# Shaping a nanobody interface against a Shewanella GCN5-like N-acetyltransferase

The target was a GCN5-like N-acetyltransferase from Shewanella, possibly one domain of the protein: MQLVTPTTEHLKQMMTWFNTQHEVFQWAGPHFRYPYDVATFTEDLALQRLASFALVSDKYELLGFGQYYPRLEKCHLGRIVVNPSWRGKGISKTLVELLNACGLKQLCLQQSSLFVLKDNQAAINSYLKLGFVESTYPESIPIDHCLYMIRAAK

The starting binder was a nanobody (VHH), numbered here sequentially along its chain: DVQLVESGGGLVQAGGSLRLSCAASGFRIRLYIMYWGRQAPGKGREWVSGIVTWLGRIAYASSVKGRFTISRDNAKNTLYLQMNNLKPEDTALYYCARGKGNDPGRSDDDFLHWGQGTQVTVSS

Predicted starting complex, target first:
Amino acid sequence: MQLVTPTTEHLKQMMTWFNTQHEVFQWAGPHFRYPYDVATFTEDLALQRLASFALVSDKYELLGFGQYYPRLEKCHLGRIVVNPSWRGKGISKTLVELLNACGLKQLCLQQSSLFVLKDNQAAINSYLKLGFVESTYPESIPIDHCLYMIRAAK
Amino acid sequence: DVQLVESGGGLVQAGGSLRLSCAASGFRIRLYIMYWGRQAPGKGREWVSGIVTWLGRIAYASSVKGRFTISRDNAKNTLYLQMNNLKPEDTALYYCARGKGNDPGRSDDDFLHWGQGTQVTVSS
């Protein structure tokens, strides 16, 4: 498995992974439009400001997607999603670890962070197992009903 | 303490060139979107150029595209603006700015800090 630059075909495939506005909200927050087309989906991914990667298999099958950017001097992870056809195979762990390693190196940082909805207990438990811990955000978290989690570099 | 100090301005004849520098301290420019702006006498502030430093993504105002080049040196923590083929209408106070760097809905109101500026005067 490796991270690659997302292609237009990857983005089109990802557009089939969400079936409701609520699913898009959980993945991408309140400012990501749904319903969408290729133009609005691509625009809302903000590829010009967010480091963006597709996770692919050795056969270049699309397994997942994720982004990072600097926030509060940390590698902040976001837009993390696994292809629904490949869920339940531990791919999210690999995706998060690869994004984290890539982003800490690229940004010359020692910590990573993320937001996760308080009601998303499965995601919270996964991030805890990956070494993230709940932490205090210095102001109101931009997305309602979220936890802020931080992990130090290994 | 966050500081941005611009230099390299001066008086130049139309068609000439100048290179502006913006020395940053108190933060690492590699973690922010960095901007150049300008303000001509009696006018509001105008966005000139921006760079998303961690991606190398660059944008220019249409009035300067092809003539101005933004760049940076992360090791020196310094932002640059190379200005070629200068015109009298480029006369302005030029300043650099640090943006928030991570919100898709960016506007001029998202600037965290900006410098005092360096004067560029282009004679006809």

The target site comprised Gln48 to Ala51, running from loop into strand, Tyr69 to Glu73, running from strand into loop, and a helix end around Leu107. From the binder's CDR1, Arg28 formed a salt bridge with target Glu73. Trp54 and Leu55 supplied packing from CDR2, while CDR3 made hydrogen bonds to target Arg49 and Pro70.

All structures were computed, and every shift in binding described here came from a prediction model's assessment of the interface, not from measurement. Each round altered the best design so far, called the parent.

## Round 1: Val52 and Gly105

The binder received Val52 to Gln and Gly105 to Trp. Val52 had only grazed target Gln48 and Arg49, and Gly105 had no consistent contact. The predicted effect was strongly negative, and both changes were dropped. The variant could not be placed reliably on the target. A bulky tryptophan may have disturbed CDR3, although the glutamine could also have been responsible.

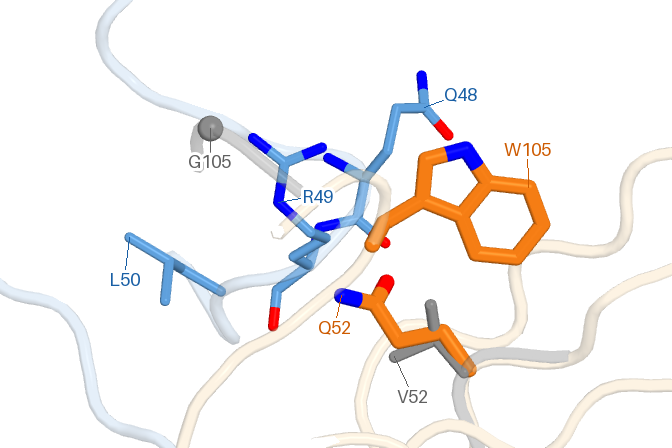
Gly105 to Trp and Val52 to Gln are overlaid on the parent's pose near target Gln48, Arg49 and Leu50, with old side chains gray, new ones orange and target residues blue. In every panel, a dashed line is a polar contact in that particular model; only those that persist from model to model count as bonds in the text.

## Round 2: Ile33, Gly101 and Asp103

This round combined Ile33 to Thr, Gly101 to Asp and Asp103 to Gly. Ile33 had rested against target Arg49, Asp103 had brushed it, and Gly101 had no regular partner. The modelled interface improved, and the variant became the parent.

Thr33 gave up its contact, but Asp101 lay against target Arg71 and formed a salt bridge with it. The Gly103 backbone hydrogen-bonded to target Arg49, and Pro104 reached target Arg79. Charge pairing and glycine's backbone freedom plausibly outweighed the contacts lost, though no change was tested alone.

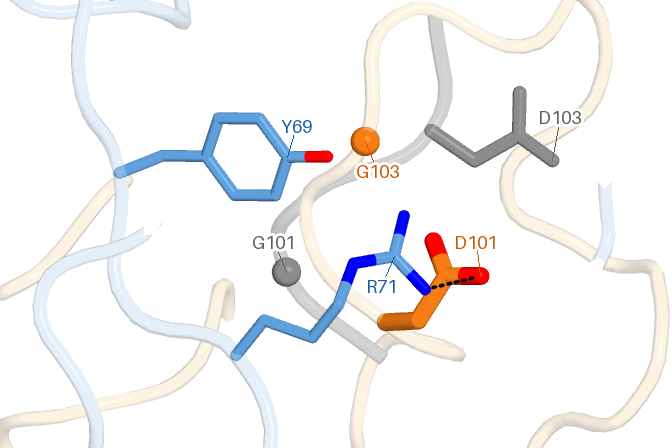
Asp103 to Gly and Gly101 to Asp are shown with target Tyr69 and Arg71.

## Round 3: Leu31, Asn102 and Pro104

The changes were Leu31 to Ser, Asn102 to Ile and Pro104 to Ser. Leu31 had contacted target Pro70, Glu73 and Leu109. Asn102 and Pro104 had both leaned on target Tyr69, the former also hydrogen-bonding to the target's Pro70 backbone and the latter touching its Arg79. Computed binding fell steeply, so the parent stayed. No dependable complex emerged, perhaps because nonpolar packing, a hydrogen-bonding amide and proline's rigidity were removed together.

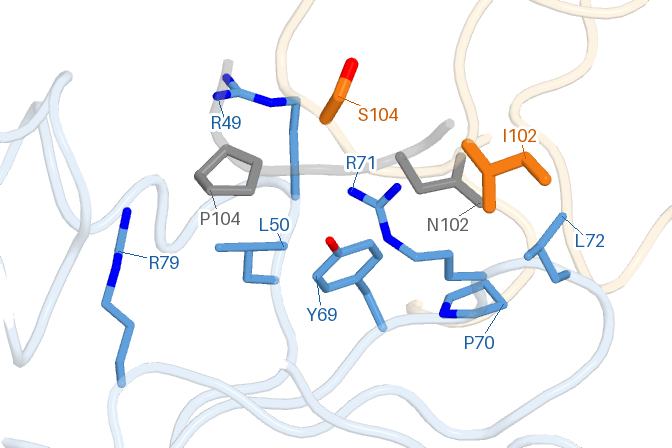
Asn102 to Ile and Pro104 to Ser appear beside target Tyr69, Pro70 and Arg79.

## Round 4: Leu55 and Pro104

Leu55 to Trp was paired with Pro104 to Met. The leucine had covered target Arg49, Leu50 and Ala51, and the proline target Tyr69 and Arg79. A large predicted loss ruled out the pair. Trp55 met target Ala51 and Gln106, Met104 made only glancing contacts, and binder Gly103 lost its hydrogen bond. The larger side chains probably fitted these surfaces less closely.

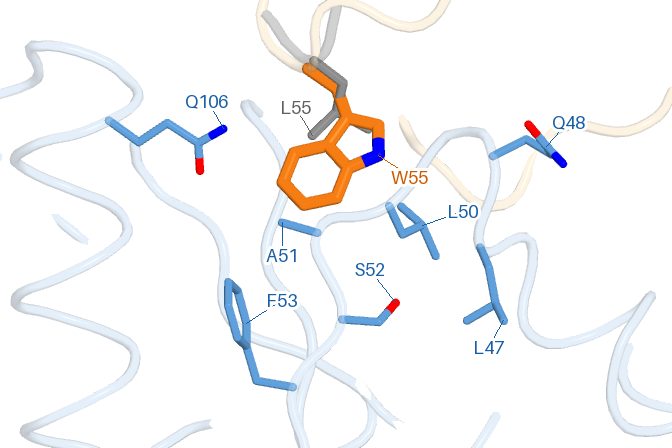
Leu55 to Trp is shown near target Leu50, Ala51 and Gln106.

## Round 5: Arg28, Asp101 and Asn102

Next came Arg28 to Tyr, Asp101 to Ser and Asn102 to Arg. The first two residues had formed salt bridges with target Glu73 and Arg71 respectively, and Asn102 had engaged target Tyr69 and Pro70. The modelled interface deteriorated sharply, and the parent was kept. Both bridges disappeared, and Arg102 merely skimmed the surface. Its positive charge near target Arg71 may have added repulsion.

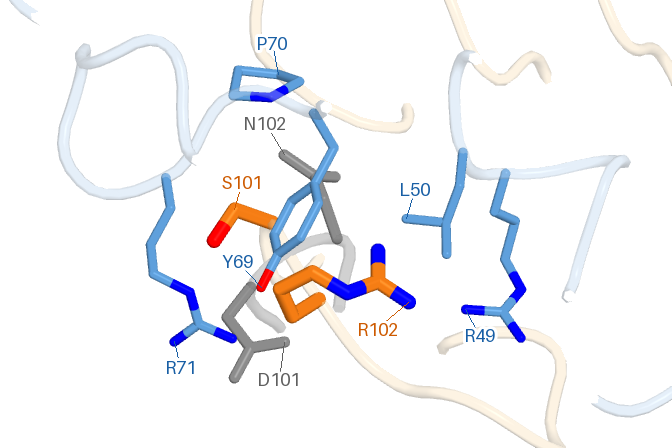
Asn102 to Arg and Asp101 to Ser are drawn with target Tyr69, Pro70 and Arg71.

## Round 6: Val52 and Asp101

Val52 to Ala shortened a residue now resting on target Arg49, while Asp101 to Glu lengthened the partner of target Arg71. The pair was predicted to be strongly deleterious and was discarded.

Glu101 kept the salt bridge and added a hydrogen bond to the target's Leu72 backbone. Ala52, however, scarcely reached target Arg49, and Trp54 lost contact with target Tyr69. Looser CDR2 packing may have contributed, but the contacts did not readily explain so large a loss.

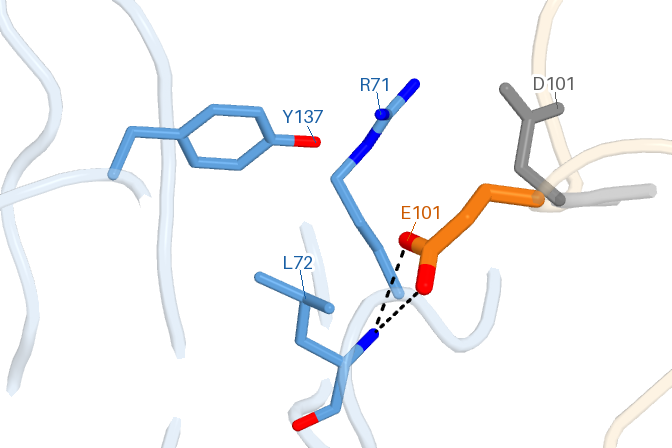
Asp101 to Glu appears with target Arg71, Leu72 and Tyr137.

## Round 7: Thr53 and Gly99

Thr53 to Ile and Gly99 to Leu altered two positions without persistent target contacts. Computed binding went up, and both changes were carried forward.

Leu99 settled against target Arg49, while Ile53 still had no steady partner. Pro104 gained contact with target Leu50, and Asp101 kept its bridge to target Arg71 but lost the packing. Arginine's long aliphatic stem offers a surface suited to leucine, which may explain the gain, although an indirect contribution from Ile53 remained possible.

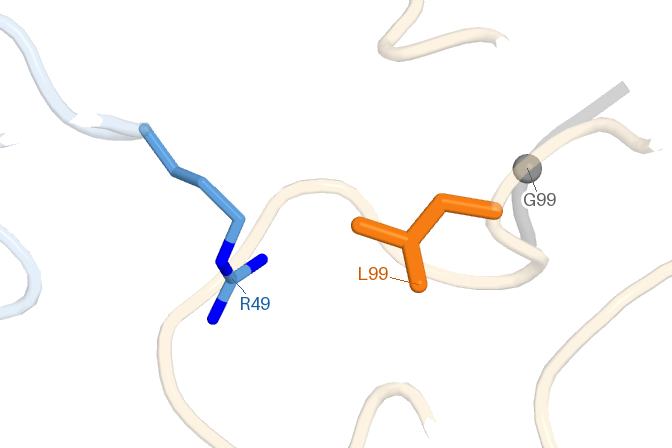
Gly99 to Leu is shown beside target Arg49.

## Round 8: Trp54, Ser107 and Asp110

The variant carried Trp54 to Tyr, Ser107 to Ile and Asp110 to Gly. Only Trp54 had made steady contacts, spanning target Leu50, Ala51, Tyr68, Tyr69, Pro70 and Leu107, with its backbone hydrogen-bonded to target Gln106. The predicted effect was negative, leaving the parent in place.

Tyr54 touched only target Leu50, Ala51 and Gln106, and binder Leu55 lost the first two of these. Ile107 reached target Arg49 and Ile53 target Pro70, apparently too little to offset the rearranged CDR2 packing.

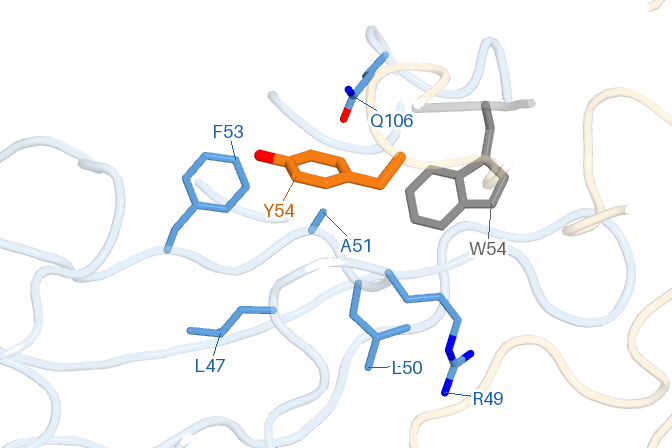
Trp54 to Tyr is shown near target Leu50, Ala51 and Gln106, with the parent overlaid on the new pose.

## Round 9: Arg30, Trp54 and Ser107

Here Arg30 to Ser accompanied Trp54 to Tyr and Ser107 to Ile. Arg30 had hydrogen-bonded to the backbone of target Leu107, one of Trp54's many partners, while binder Ser107 had none. Computed binding dropped substantially, and the set was rejected. Ser30 made no lasting contact, Tyr54 lay on target Ala51 and Phe53, and binder Leu55 again lost packing. The missing hydrogen bond may have deepened the loss, although this variant also differed from round 8 at position 110.

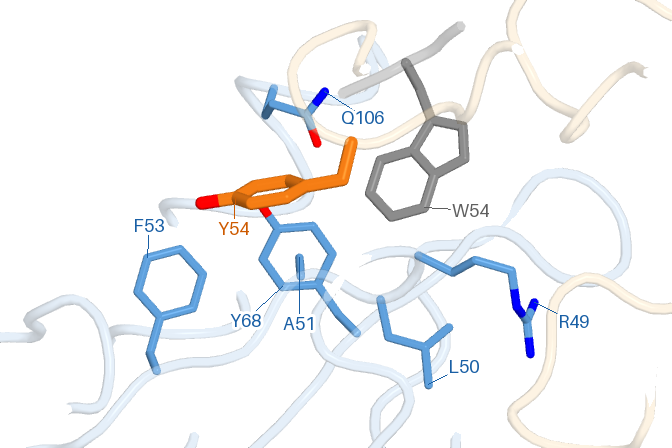
Trp54 to Tyr appears near target Ala51 and Phe53, with the parent superimposed on the new pose.

## Round 10: Trp54 and Asp108

Trp54 to Tyr, replacing the broadly packed indole, was combined with Asp108 to Thr at a binder position lacking steady contacts. The pair was predicted to be roughly neutral, and the parent was retained.

Tyr54 rested on target Arg49, Pro70 and Leu107 and hydrogen-bonded to that arginine's backbone. Tyrosine therefore seemed tolerable here, perhaps because it still reached target Pro70 and Leu107, unlike in the preceding two rounds.

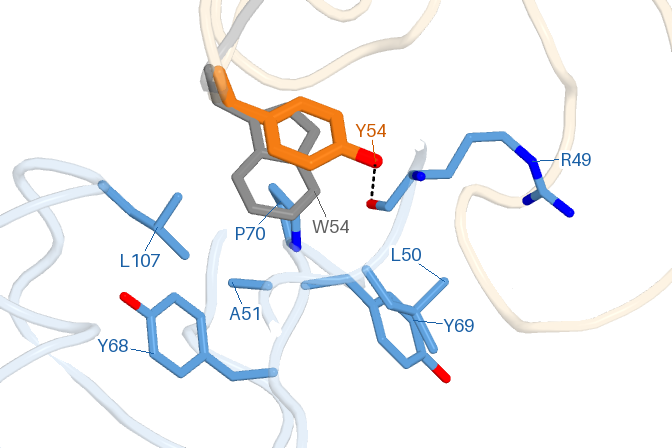
Trp54 to Tyr is drawn with target Arg49, Pro70 and Leu107.

## Round 11: Trp54 and Asp101

Trp54 to Pro and Asp101 to Leu replaced the ring spanning the site and the salt-bridge partner of target Arg71. The modelled interface deteriorated markedly, and neither change was kept. Pro54 preserved several contacts but missed target Tyr68 and Leu107. Uncharged Leu101 could not form the bridge, and Leu99 left target Arg49. Reduced coverage and lost charge pairing could both have mattered.

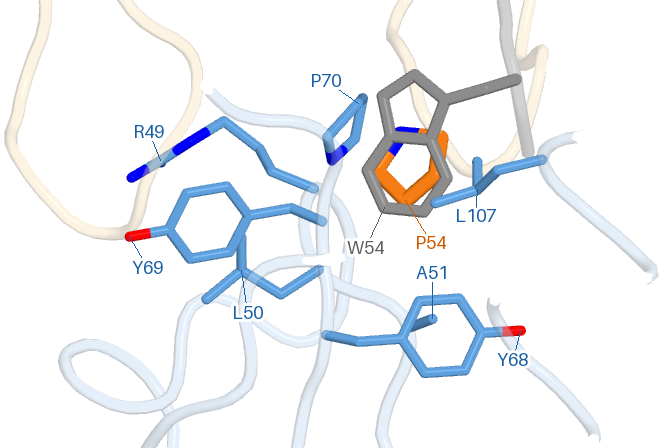
Trp54 to Pro is shown among target Leu50, Ala51, Tyr69 and Pro70.

## Round 12: Trp54 and Leu55

The changes Trp54 to Lys and Leu55 to Arg affected neighbours that had both covered target Leu50 and Ala51. There was a large predicted loss, so the parent stood. Lys54 hydrogen-bonded to the backbones of target Leu47 and Arg49 but covered fewer residues, and Arg55 only brushed target Gln106. Two positive charges probably suited this largely nonpolar patch poorly, especially beside target Arg49.

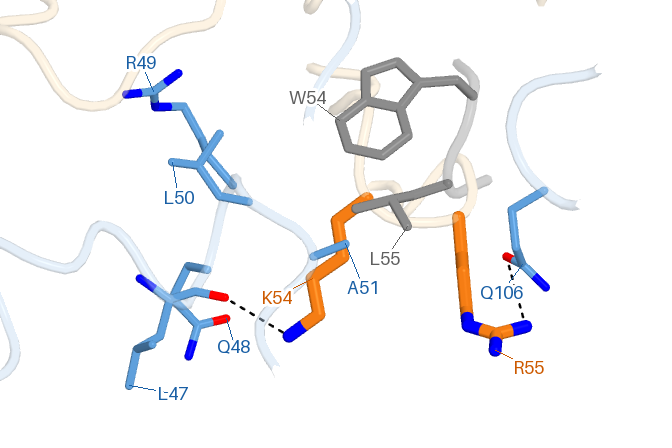
Trp54 to Lys and Leu55 to Arg appear near target Leu47, Arg49 and Gln106, with the parent overlaid on the new pose.

## Round 13: Asn102 and Gly103

Asn102 to His was tried with Gly103 to Asp. The original residues had hydrogen-bonded to target Pro70 and Arg49 respectively. Computed binding went down sharply, and the variant was set aside. Both bonds vanished, along with the binder's Asp101 salt bridge and Leu99 packing, while its Arg106 met target His31. Such widespread effects suggested that CDR3 had shifted.

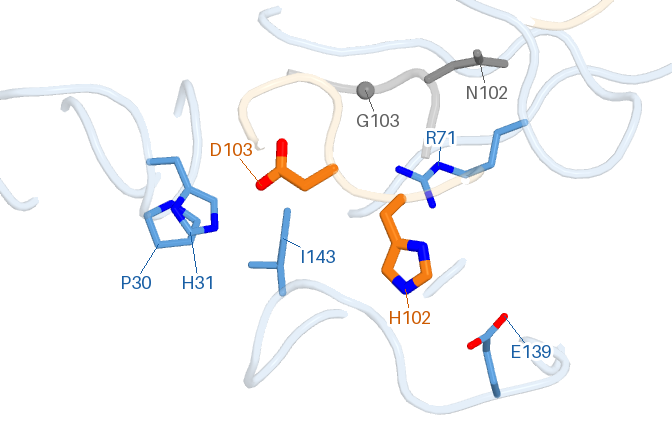
Asn102 to His and Gly103 to Asp are shown near target His31, Arg71 and Glu139, with the parent superimposed on the new pose.

## Round 14: Arg30, Trp54 and Ile58

This round joined Arg30 to Ser, Trp54 to Tyr and Ile58 to Thr. Arg30 and Trp54 had both engaged target Leu107, whereas Ile58 had no regular partner. The combination was predicted to be deleterious and was not adopted. Ser30 lost the hydrogen bond, Tyr54 lay against target Ala51, Phe53 and Gln106, and binder Leu55 and Arg57 lost packing. The ring's departure from target Pro70 and Leu107 again offered a plausible explanation.

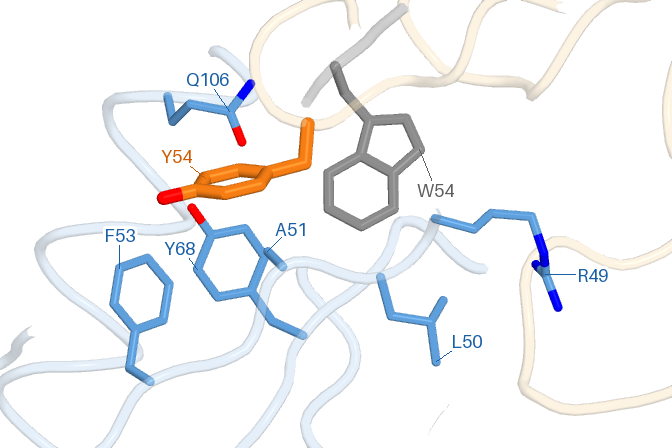
Trp54 to Tyr is drawn near target Ala51, Phe53 and Gln106, with the parent overlaid on the new pose.

## Round 15: Leu31 and Leu55

Leu31 to Val was paired with Leu55 to Gln. Leu31 had touched target Pro70, Glu73 and Leu109, and Leu55 target Arg49 through Ala51. The predicted effect was severely negative, and the parent remained. No reliable binding arrangement was found, so new contacts could not be assigned. Shortening one leucine and making the other polar may have weakened two hydrophobic supports at once.

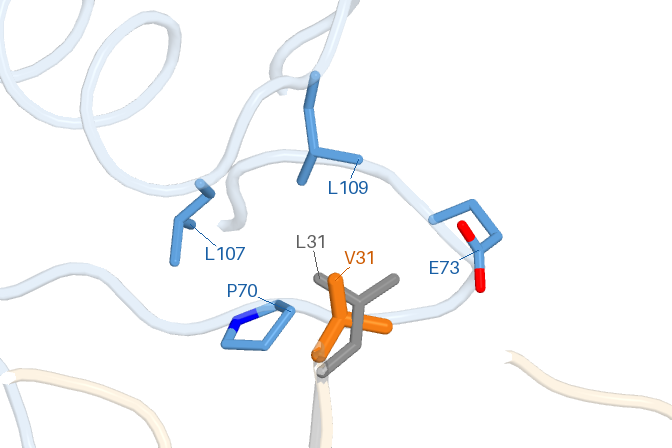
Leu31 to Val appears with target Pro70, Glu73, Leu107 and Leu109.

## Round 16: Arg57, Gly103 and Pro104

The binder received Arg57 to Asn, Gly103 to Tyr and Pro104 to Gly. Arg57 had engaged the target's Leu47 backbone and Gln48, Gly103 had hydrogen-bonded to target Arg49, and Pro104 had covered target Leu50, Tyr69 and Arg79. The modelled interface deteriorated, and the changes were dropped.

Asn57 hydrogen-bonded to the target's Gln48 backbone and Tyr103 met target Tyr69. These contacts probably compensated only partly for the lost Gly103 bond and the packing formerly supplied by binder Pro104 and Leu99.

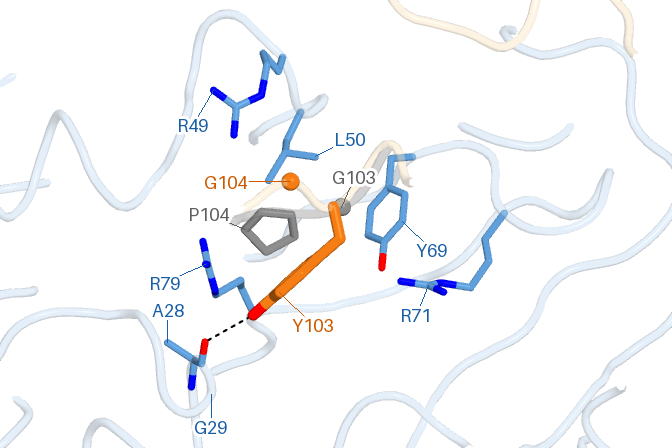
Gly103 to Tyr and Pro104 to Gly are shown with target Arg49, Tyr69 and Arg79.

## The resulting design

The best design was that of round 7: DVQLVESGGGLVQAGGSLRLSCAASGFRIRLYTMYWGRQAPGKGREWVSGIVIWLGRIAYASSVKGRFTISRDNAKNTLYLQMNNLKPEDTALYYCARLKDNGPGRSDDDFLHWGQGTQVTVSS

It carried Ile33 to Thr, Gly101 to Asp and Asp103 to Gly from round 2, plus Thr53 to Ile and Gly99 to Leu. Together these gave a large predicted gain over the start and a confidently modelled interface.

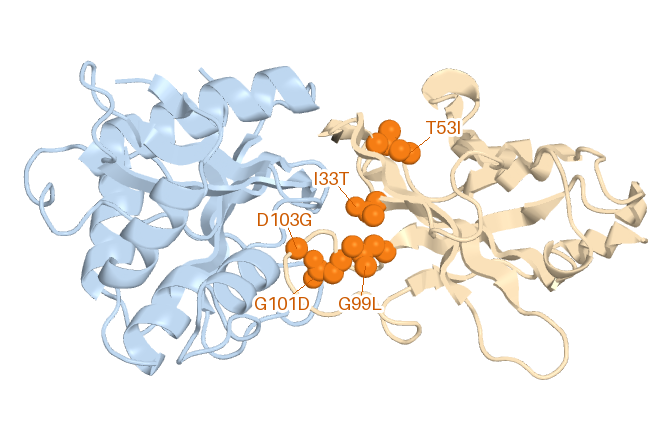
The final complex is shown with the target pale blue, the binder pale orange and side chains that differ from the start as orange spheres.

## What the predictions favored

The predictions favored a hydrophobic centre of binder Leu31, Trp54 and Leu55, covering the target around Leu50, Ala51, Pro70 and Leu107. Position 54 appeared to need an aromatic ring, with tyrosine tolerated only when it still reached target Pro70 and Leu107.

Around this centre they favored complementary charges, with binder Arg28 facing target Glu73 and binder Asp101 facing target Arg71, and hydrogen bonds from binder Arg30 and Arg57 to the target backbone. Target Arg49 was best served by aliphatic packing from Val52 and Leu99 and backbone hydrogen bonds from Gly103 and Gly105. Nearby, the small amide of Asn102 and the ring of Pro104 fitted against target Tyr69.

The predictions argued against charged or polar replacements for the central leucines, extra bulk at binder positions 55 and 102 to 105, and removal of the salt bridges, although all were tested alongside other changes. An added hydrogen bond did not rescue variants that gave up substantial packing.